Mutating a minibinder against a halobacterial OB-fold protein

How does a small protein hold on to a surface made mostly of β-strands, where exposed backbone and threonine hydroxyls lie among greasy side chains? It has to cover the nonpolar parts without stranding polar groups that water would otherwise satisfy. That is the problem posed by this target, a Zn-ribbon domain-containing OB-fold protein from Halobacteria. All structures and outcomes here are model predictions, with no experiment behind them.

Target sequence: MRSKPRDDGYDDLLDAAEAGEAYYLACENGHGSLPPRRSCPHCGSPELSEEPLPESGTVETYTTTQIAAPSFSAKTPYMTAVADFGPVRVTGIVRADPEEISVGMRVGLAVGRNTMTGNRMLTFHPR

Starting binder, 75 residues: GRYSDYVYVILQLSPDNPQVVRVPRRDILNLKEPLKVEVESEGNITAVFRKEGDRIFLETYLNGELISRSEIIIQ

The binder's fifth strand pairs with the target backbone between Tyr62 and Ala69, while its first strand lies across target Thr80, Val82 and Thr91. Mutations are always in the binder, and each mutant is compared with the parent, the best design so far.

1. What does Glu71Thr do in the fifth strand? Prediction: It is computed to be neutral. Both residues hydrogen-bond to target Thr64 backbone to backbone, an interaction that needs no particular side chain.

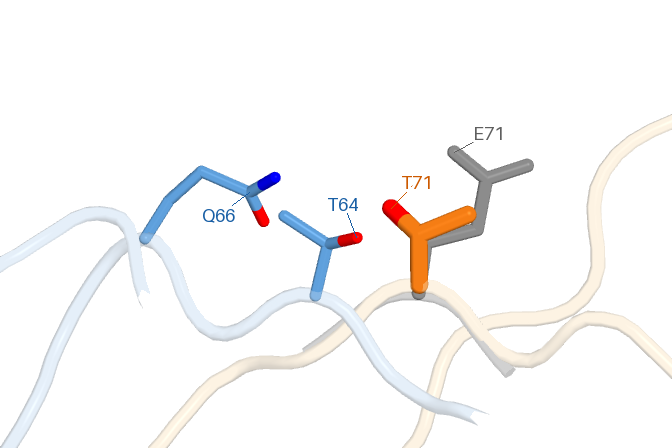
Glu71Thr beside target Thr64 and Gln66, with the old side chain gray, the new one orange and target residues blue. Dashes in these pictures mark polar contacts in a single prediction; the text counts only contacts that most of the models share.

2. How does the loop mutation Asp16Val fare? Prediction: No real change is computed. Aspartate's hydrogen bonds to target Asn114, Thr117 and Asn119 give way to valine contacts with target Lys4 and Asp7, so that polar network seems dispensable in this parent.

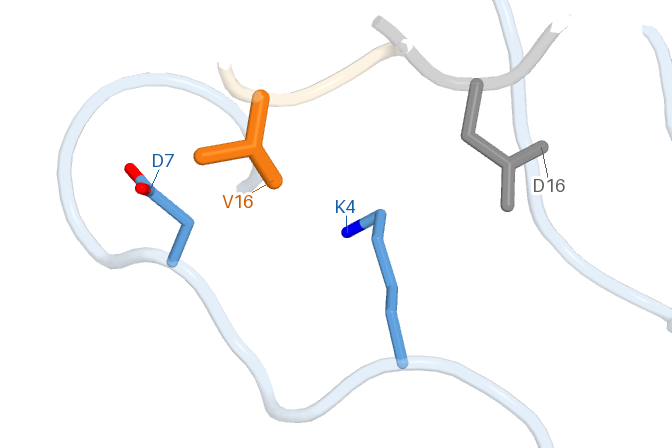
Asp16Val near target Lys4 and Asp7, with the old binder overlaid on the new pose.

3. What follows from Gln12Leu/Glu71Leu? Prediction: The pair is computed to be neutral. In the first strand, Leu12 trades hydrogen bonds to target Tyr78 and Thr80 for nonpolar contact with target Phe72 and Tyr78, perhaps an even exchange. Leu71 preserves the backbone pairing.

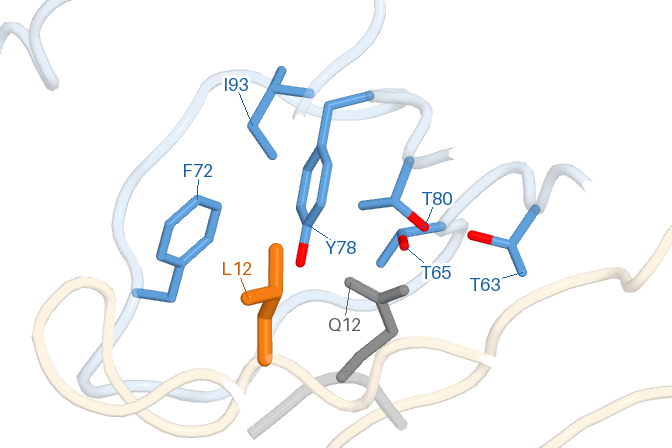
Gln12Leu among target Phe72, Tyr78 and Thr80.

4. And Glu71Phe? Prediction: This is computed to be unfavorable. The parent pairs with target Thr64 here, but the mutant cannot be placed reliably on the target. Since threonine and leucine are tolerated, the bulky ring may be responsible, though no contacts are available to show it.

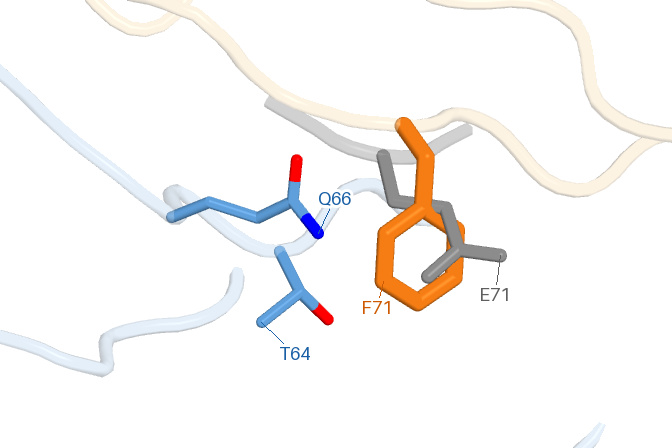
Glu71Phe with target Thr64 and Gln66.

5. What is the effect of Tyr3Phe, in the N-terminal loop? Prediction: The computed outcome is unchanged. Tyrosine rests against target Arg89, whereas phenylalanine finds no lasting partner, suggesting that the contact is worth little.

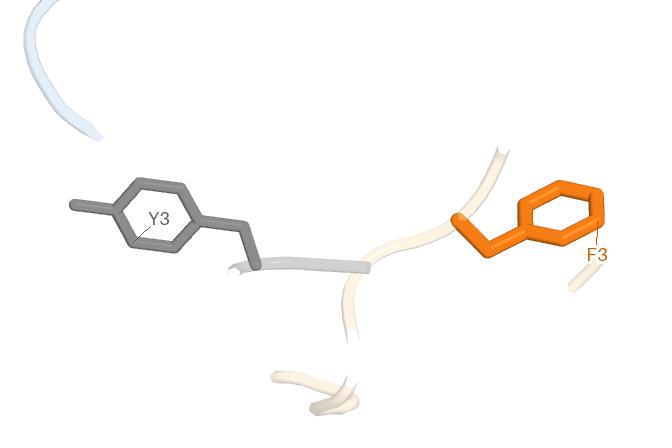
Tyr3Phe with the old binder overlaid on the new pose and no target residue near enough to draw.

6. How does Tyr3Asp/Tyr8Asp compare? Prediction: It is computed to be level with the parent. Asp3 only grazes target Arg89. In the first strand, Asp8 gives up the ring's contacts with target Val82 and Arg89 but retains the hydrogen bond to target Thr61, which may matter more.

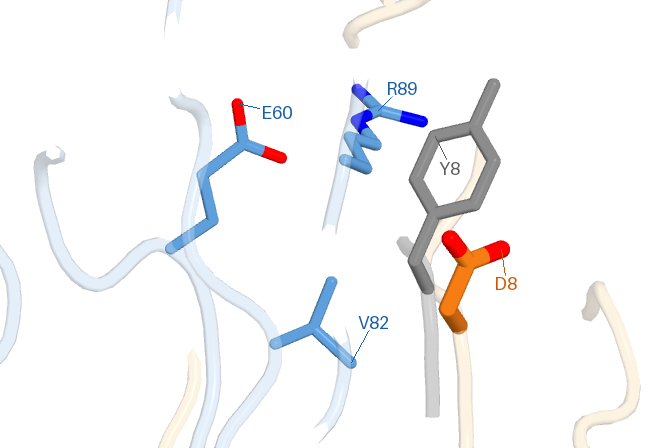
Tyr8Asp near target Glu60, Val82 and Arg89.

7. What about Ser14Glu in the first strand? Prediction: Neutral is the computed result. Serine just brushes target Phe72, and glutamate does little more with Phe72 and Tyr78. New contacts elsewhere, including a hydrogen bond from binder Gln12 to target Thr65, bring no net gain.

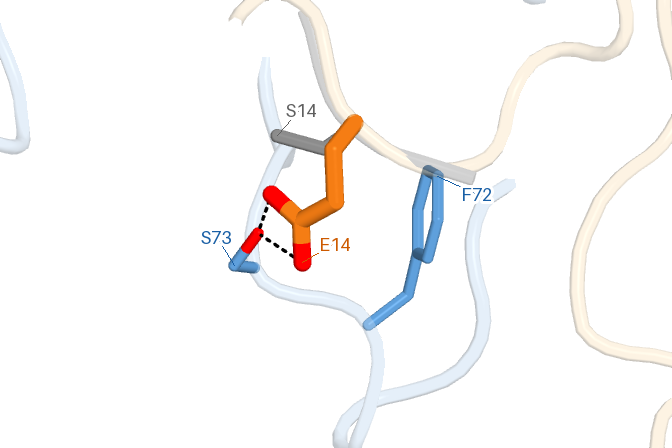
Ser14Glu beside target Phe72 and Ser73.

8. Does Asp16Glu make a difference? Prediction: Essentially none is computed. The longer acid makes the same hydrogen bonds to target Asn114, Thr117 and Asn119, so the loop apparently accommodates an extra methylene.

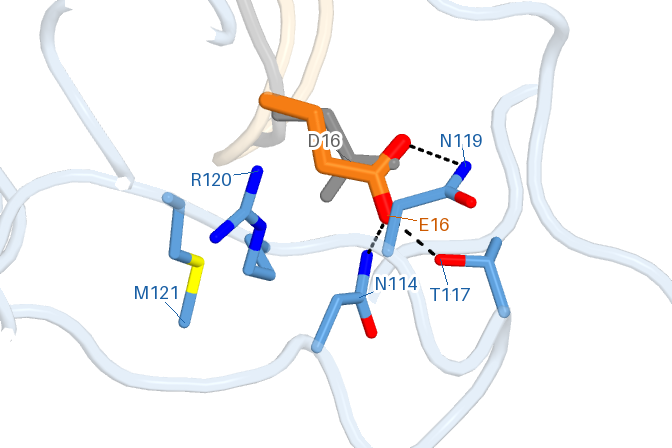
Asp16Glu facing target Asn114, Thr117 and Asn119.

9. What comes of Leu13Tyr/Gln75Asn? Prediction: Together they are computed to be neutral. Tyr13, in the first strand, settles against target Phe72, which leucine hardly reaches. The shorter C-terminal amide still meets target Val103.

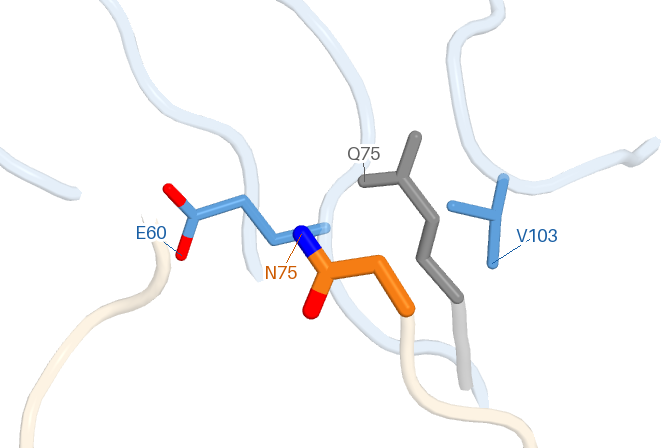
Gln75Asn near target Glu60 and Val103.

10. How does Val20Thr/Ile67Glu turn out? Prediction: It is computed to match the parent. Thr20, in the second strand, turns a marginal contact with target Thr91 into a hydrogen bond. Glu67 stays paired with target Ala69 but exchanges contact with target Phe72 for a hydrogen bond to target Ser71. The new bonds may merely repay the cost of shedding water.

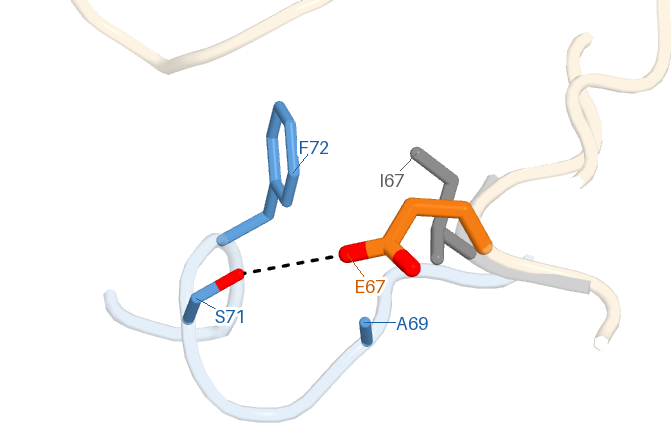
Ile67Glu beside target Ala69, Ser71 and Phe72.

11. What does Tyr3Pro do? Prediction: The change is computed to be immaterial. Proline loses the contact with target Arg89 and gains none, again implying that this position contributes little.

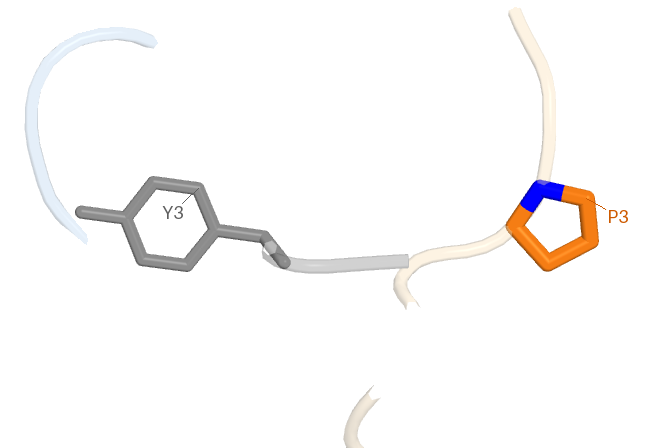
Tyr3Pro with the old binder overlaid on the new pose and no target residue within drawing range.

12. And Tyr3Arg/Asp16Glu? Prediction: The combination is computed to be neutral. Arg3 leaves target Arg89 without finding another steady contact, while Glu16 maintains the bonds to target Asn114, Thr117 and Asn119.

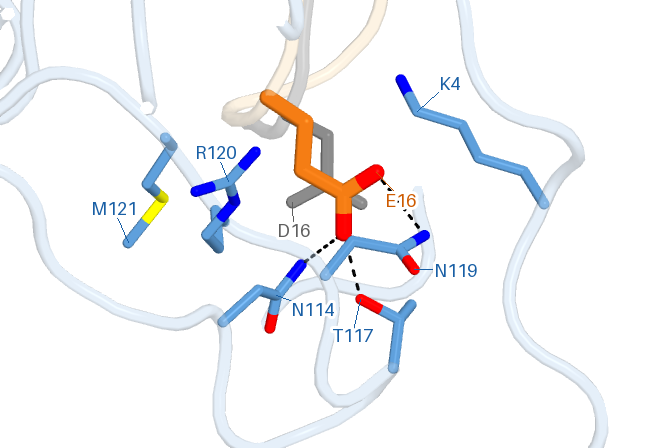
Asp16Glu with target Lys4, Asn114, Thr117 and Asn119.

13. How does Arg69Lys fare in the fifth strand? Prediction: No appreciable shift is computed. Lysine retains the positive charge, the backbone bonds to target Gln66 and Ile67, and the contact with that isoleucine. Binder Tyr8 and Ile10 lose some contacts at no evident cost.

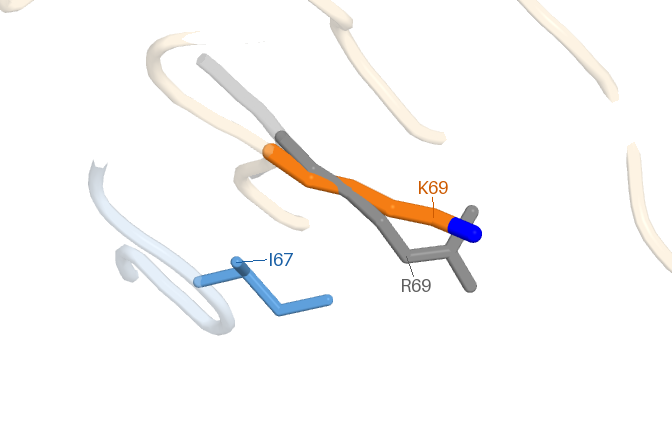
Arg69Lys against target Ile67.

14. What follows from Ser68His/Ile73His, both in the fifth strand? Prediction: The pair is computed to be strongly favorable and becomes the parent. Where serine only skims the target, His68 hydrogen-bonds to target Thr65, as binder Ser70 formerly did, and lies against target Thr65, Ala68 and Phe72. His73 keeps isoleucine's backbone pairing and contact with target Tyr62. Rings that offer both a flat face and polar nitrogens plausibly suit this mixed surface, but neither mutation can be credited alone.

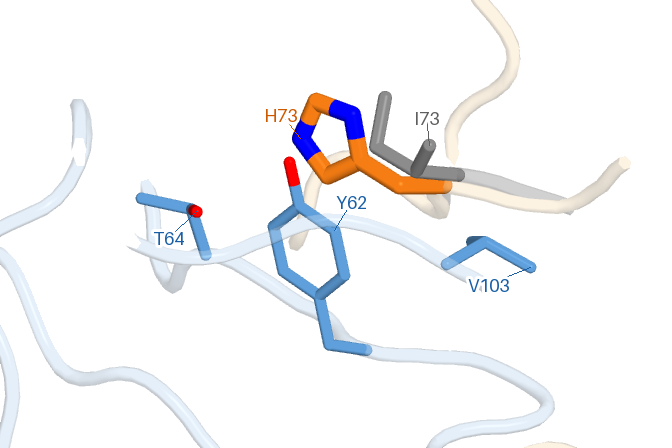
Ile73His beside target Tyr62, Thr64 and Val103.

15. What is the effect of Phe57His, in the fourth strand? Prediction: It is computed to be neutral. Phenylalanine leans on target Gln66, whereas histidine hydrogen-bonds to it, and either arrangement seems to serve.

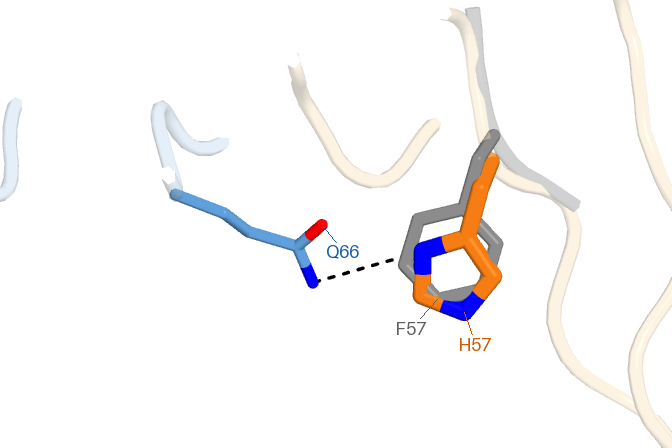
Phe57His next to target Gln66.

16. How does Asp16Asn/His73Ile compare? Prediction: This mutant is computed to be strongly unfavorable. Asn16 loses aspartate's hydrogen bond to target Asn119, while Ile73 has the same contacts with target Tyr62 as histidine. Position 16 tolerated valine and glutamate in the earlier parent, which casts suspicion on the removal of His73. The mutations are not separated, however, and the contacts do not explain histidine's apparent advantage.

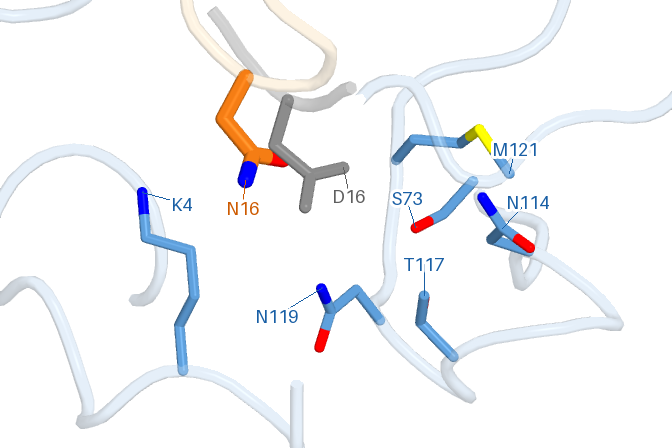
Asp16Asn near target Lys4, Asn114, Thr117 and Asn119.

17. What about Pro18Leu in the second strand? Prediction: The computed effect is strongly favorable, and this mutant is the new parent. Proline has no consistent partner on the target, but leucine reaches target Met121. Burying nonpolar surface against methionine is a likely reason, and restoring a backbone NH may also help the strand.

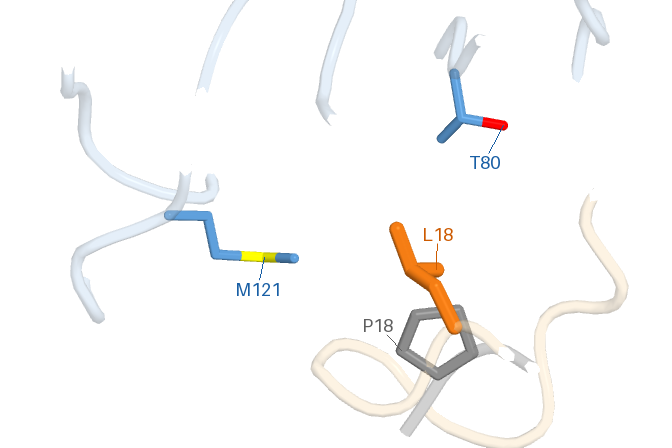
Pro18Leu with target Thr80 and Met121.

18. What comes of Ile10Pro/Ile67Leu? Prediction: These are computed to be neutral together. In the first strand, Pro10 still covers target Thr80, Ala81 and Val82, exchanging target Thr91 for Thr61 and Thr63. Leu67 retains the pairing with target Ala69 and contact with target Phe72. Binder His68 loses its hold on target Thr65, so that interaction may be replaceable.

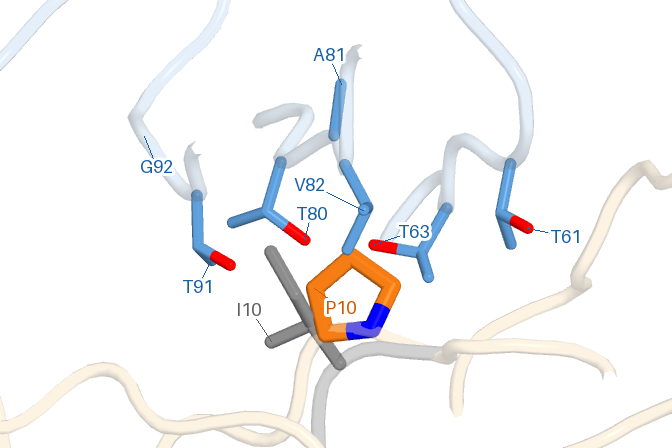
Ile10Pro among target Thr61, Thr63, Thr80, Ala81, Val82 and Thr91.

19. How does Ile10Glu/Arg55Met turn out? Prediction: It is computed to be strongly unfavorable. Glu10 hydrogen-bonds to the backbone of target Ala81 and Val82 but loses isoleucine's contact with target Thr91. Met55, in the fourth strand, drops arginine's faint contact with target Gln66. Burying a charge where isoleucine and proline both fit is a plausible cause, though Met55 may share the blame.

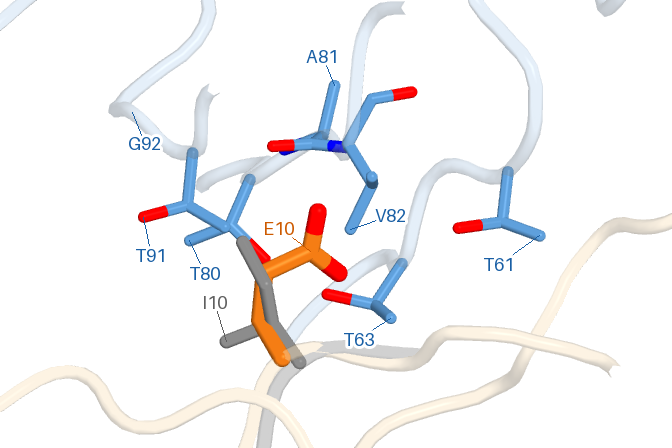
Ile10Glu among target Thr80, Ala81, Val82 and Thr91.

The best design carries Pro18Leu/Ser68His/Ile73His. It is computed to be far more favorable than the start, with a confidently predicted interface.

Final binder: GRYSDYVYVILQLSPDNLQVVRVPRRDILNLKEPLKVEVESEGNITAVFRKEGDRIFLETYLNGELIHRSEIHIQ

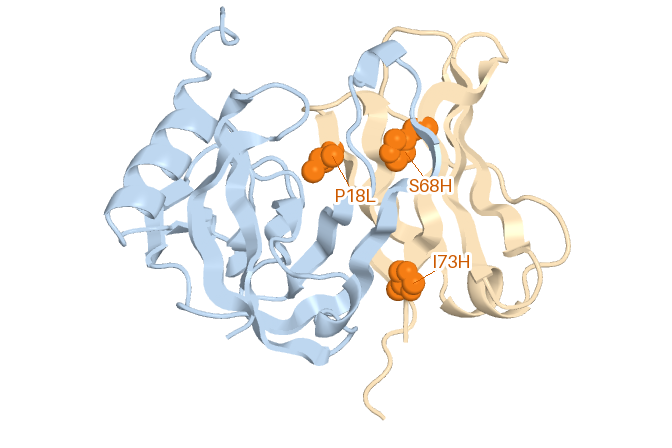
The final complex, with the target pale blue, the binder pale orange and side chains that differ from the start as orange spheres.

What does this target want from a binder? The predictions favor a strand, binder positions 67 to 73, whose backbone pairs with the target between Tyr62 and Ala69. Along it they favor histidines at 68 and 73 together, one facing target Thr65 and Phe72, the other target Tyr62. Beside that strand, they favor leucine at binder position 18 against target Met121, and a compact nonpolar residue at 10 over target Thr80, Ala81 and Val82.

Binder position 3 accepts widely varied side chains, and position 16 can take valine or glutamate, at least in the starting design. Extra hydrogen bonds do not by themselves ensure a predicted gain. The predictions argue against phenylalanine at binder position 71 and, less certainly because each came with another mutation, against glutamate at 10 or a return to isoleucine at 73.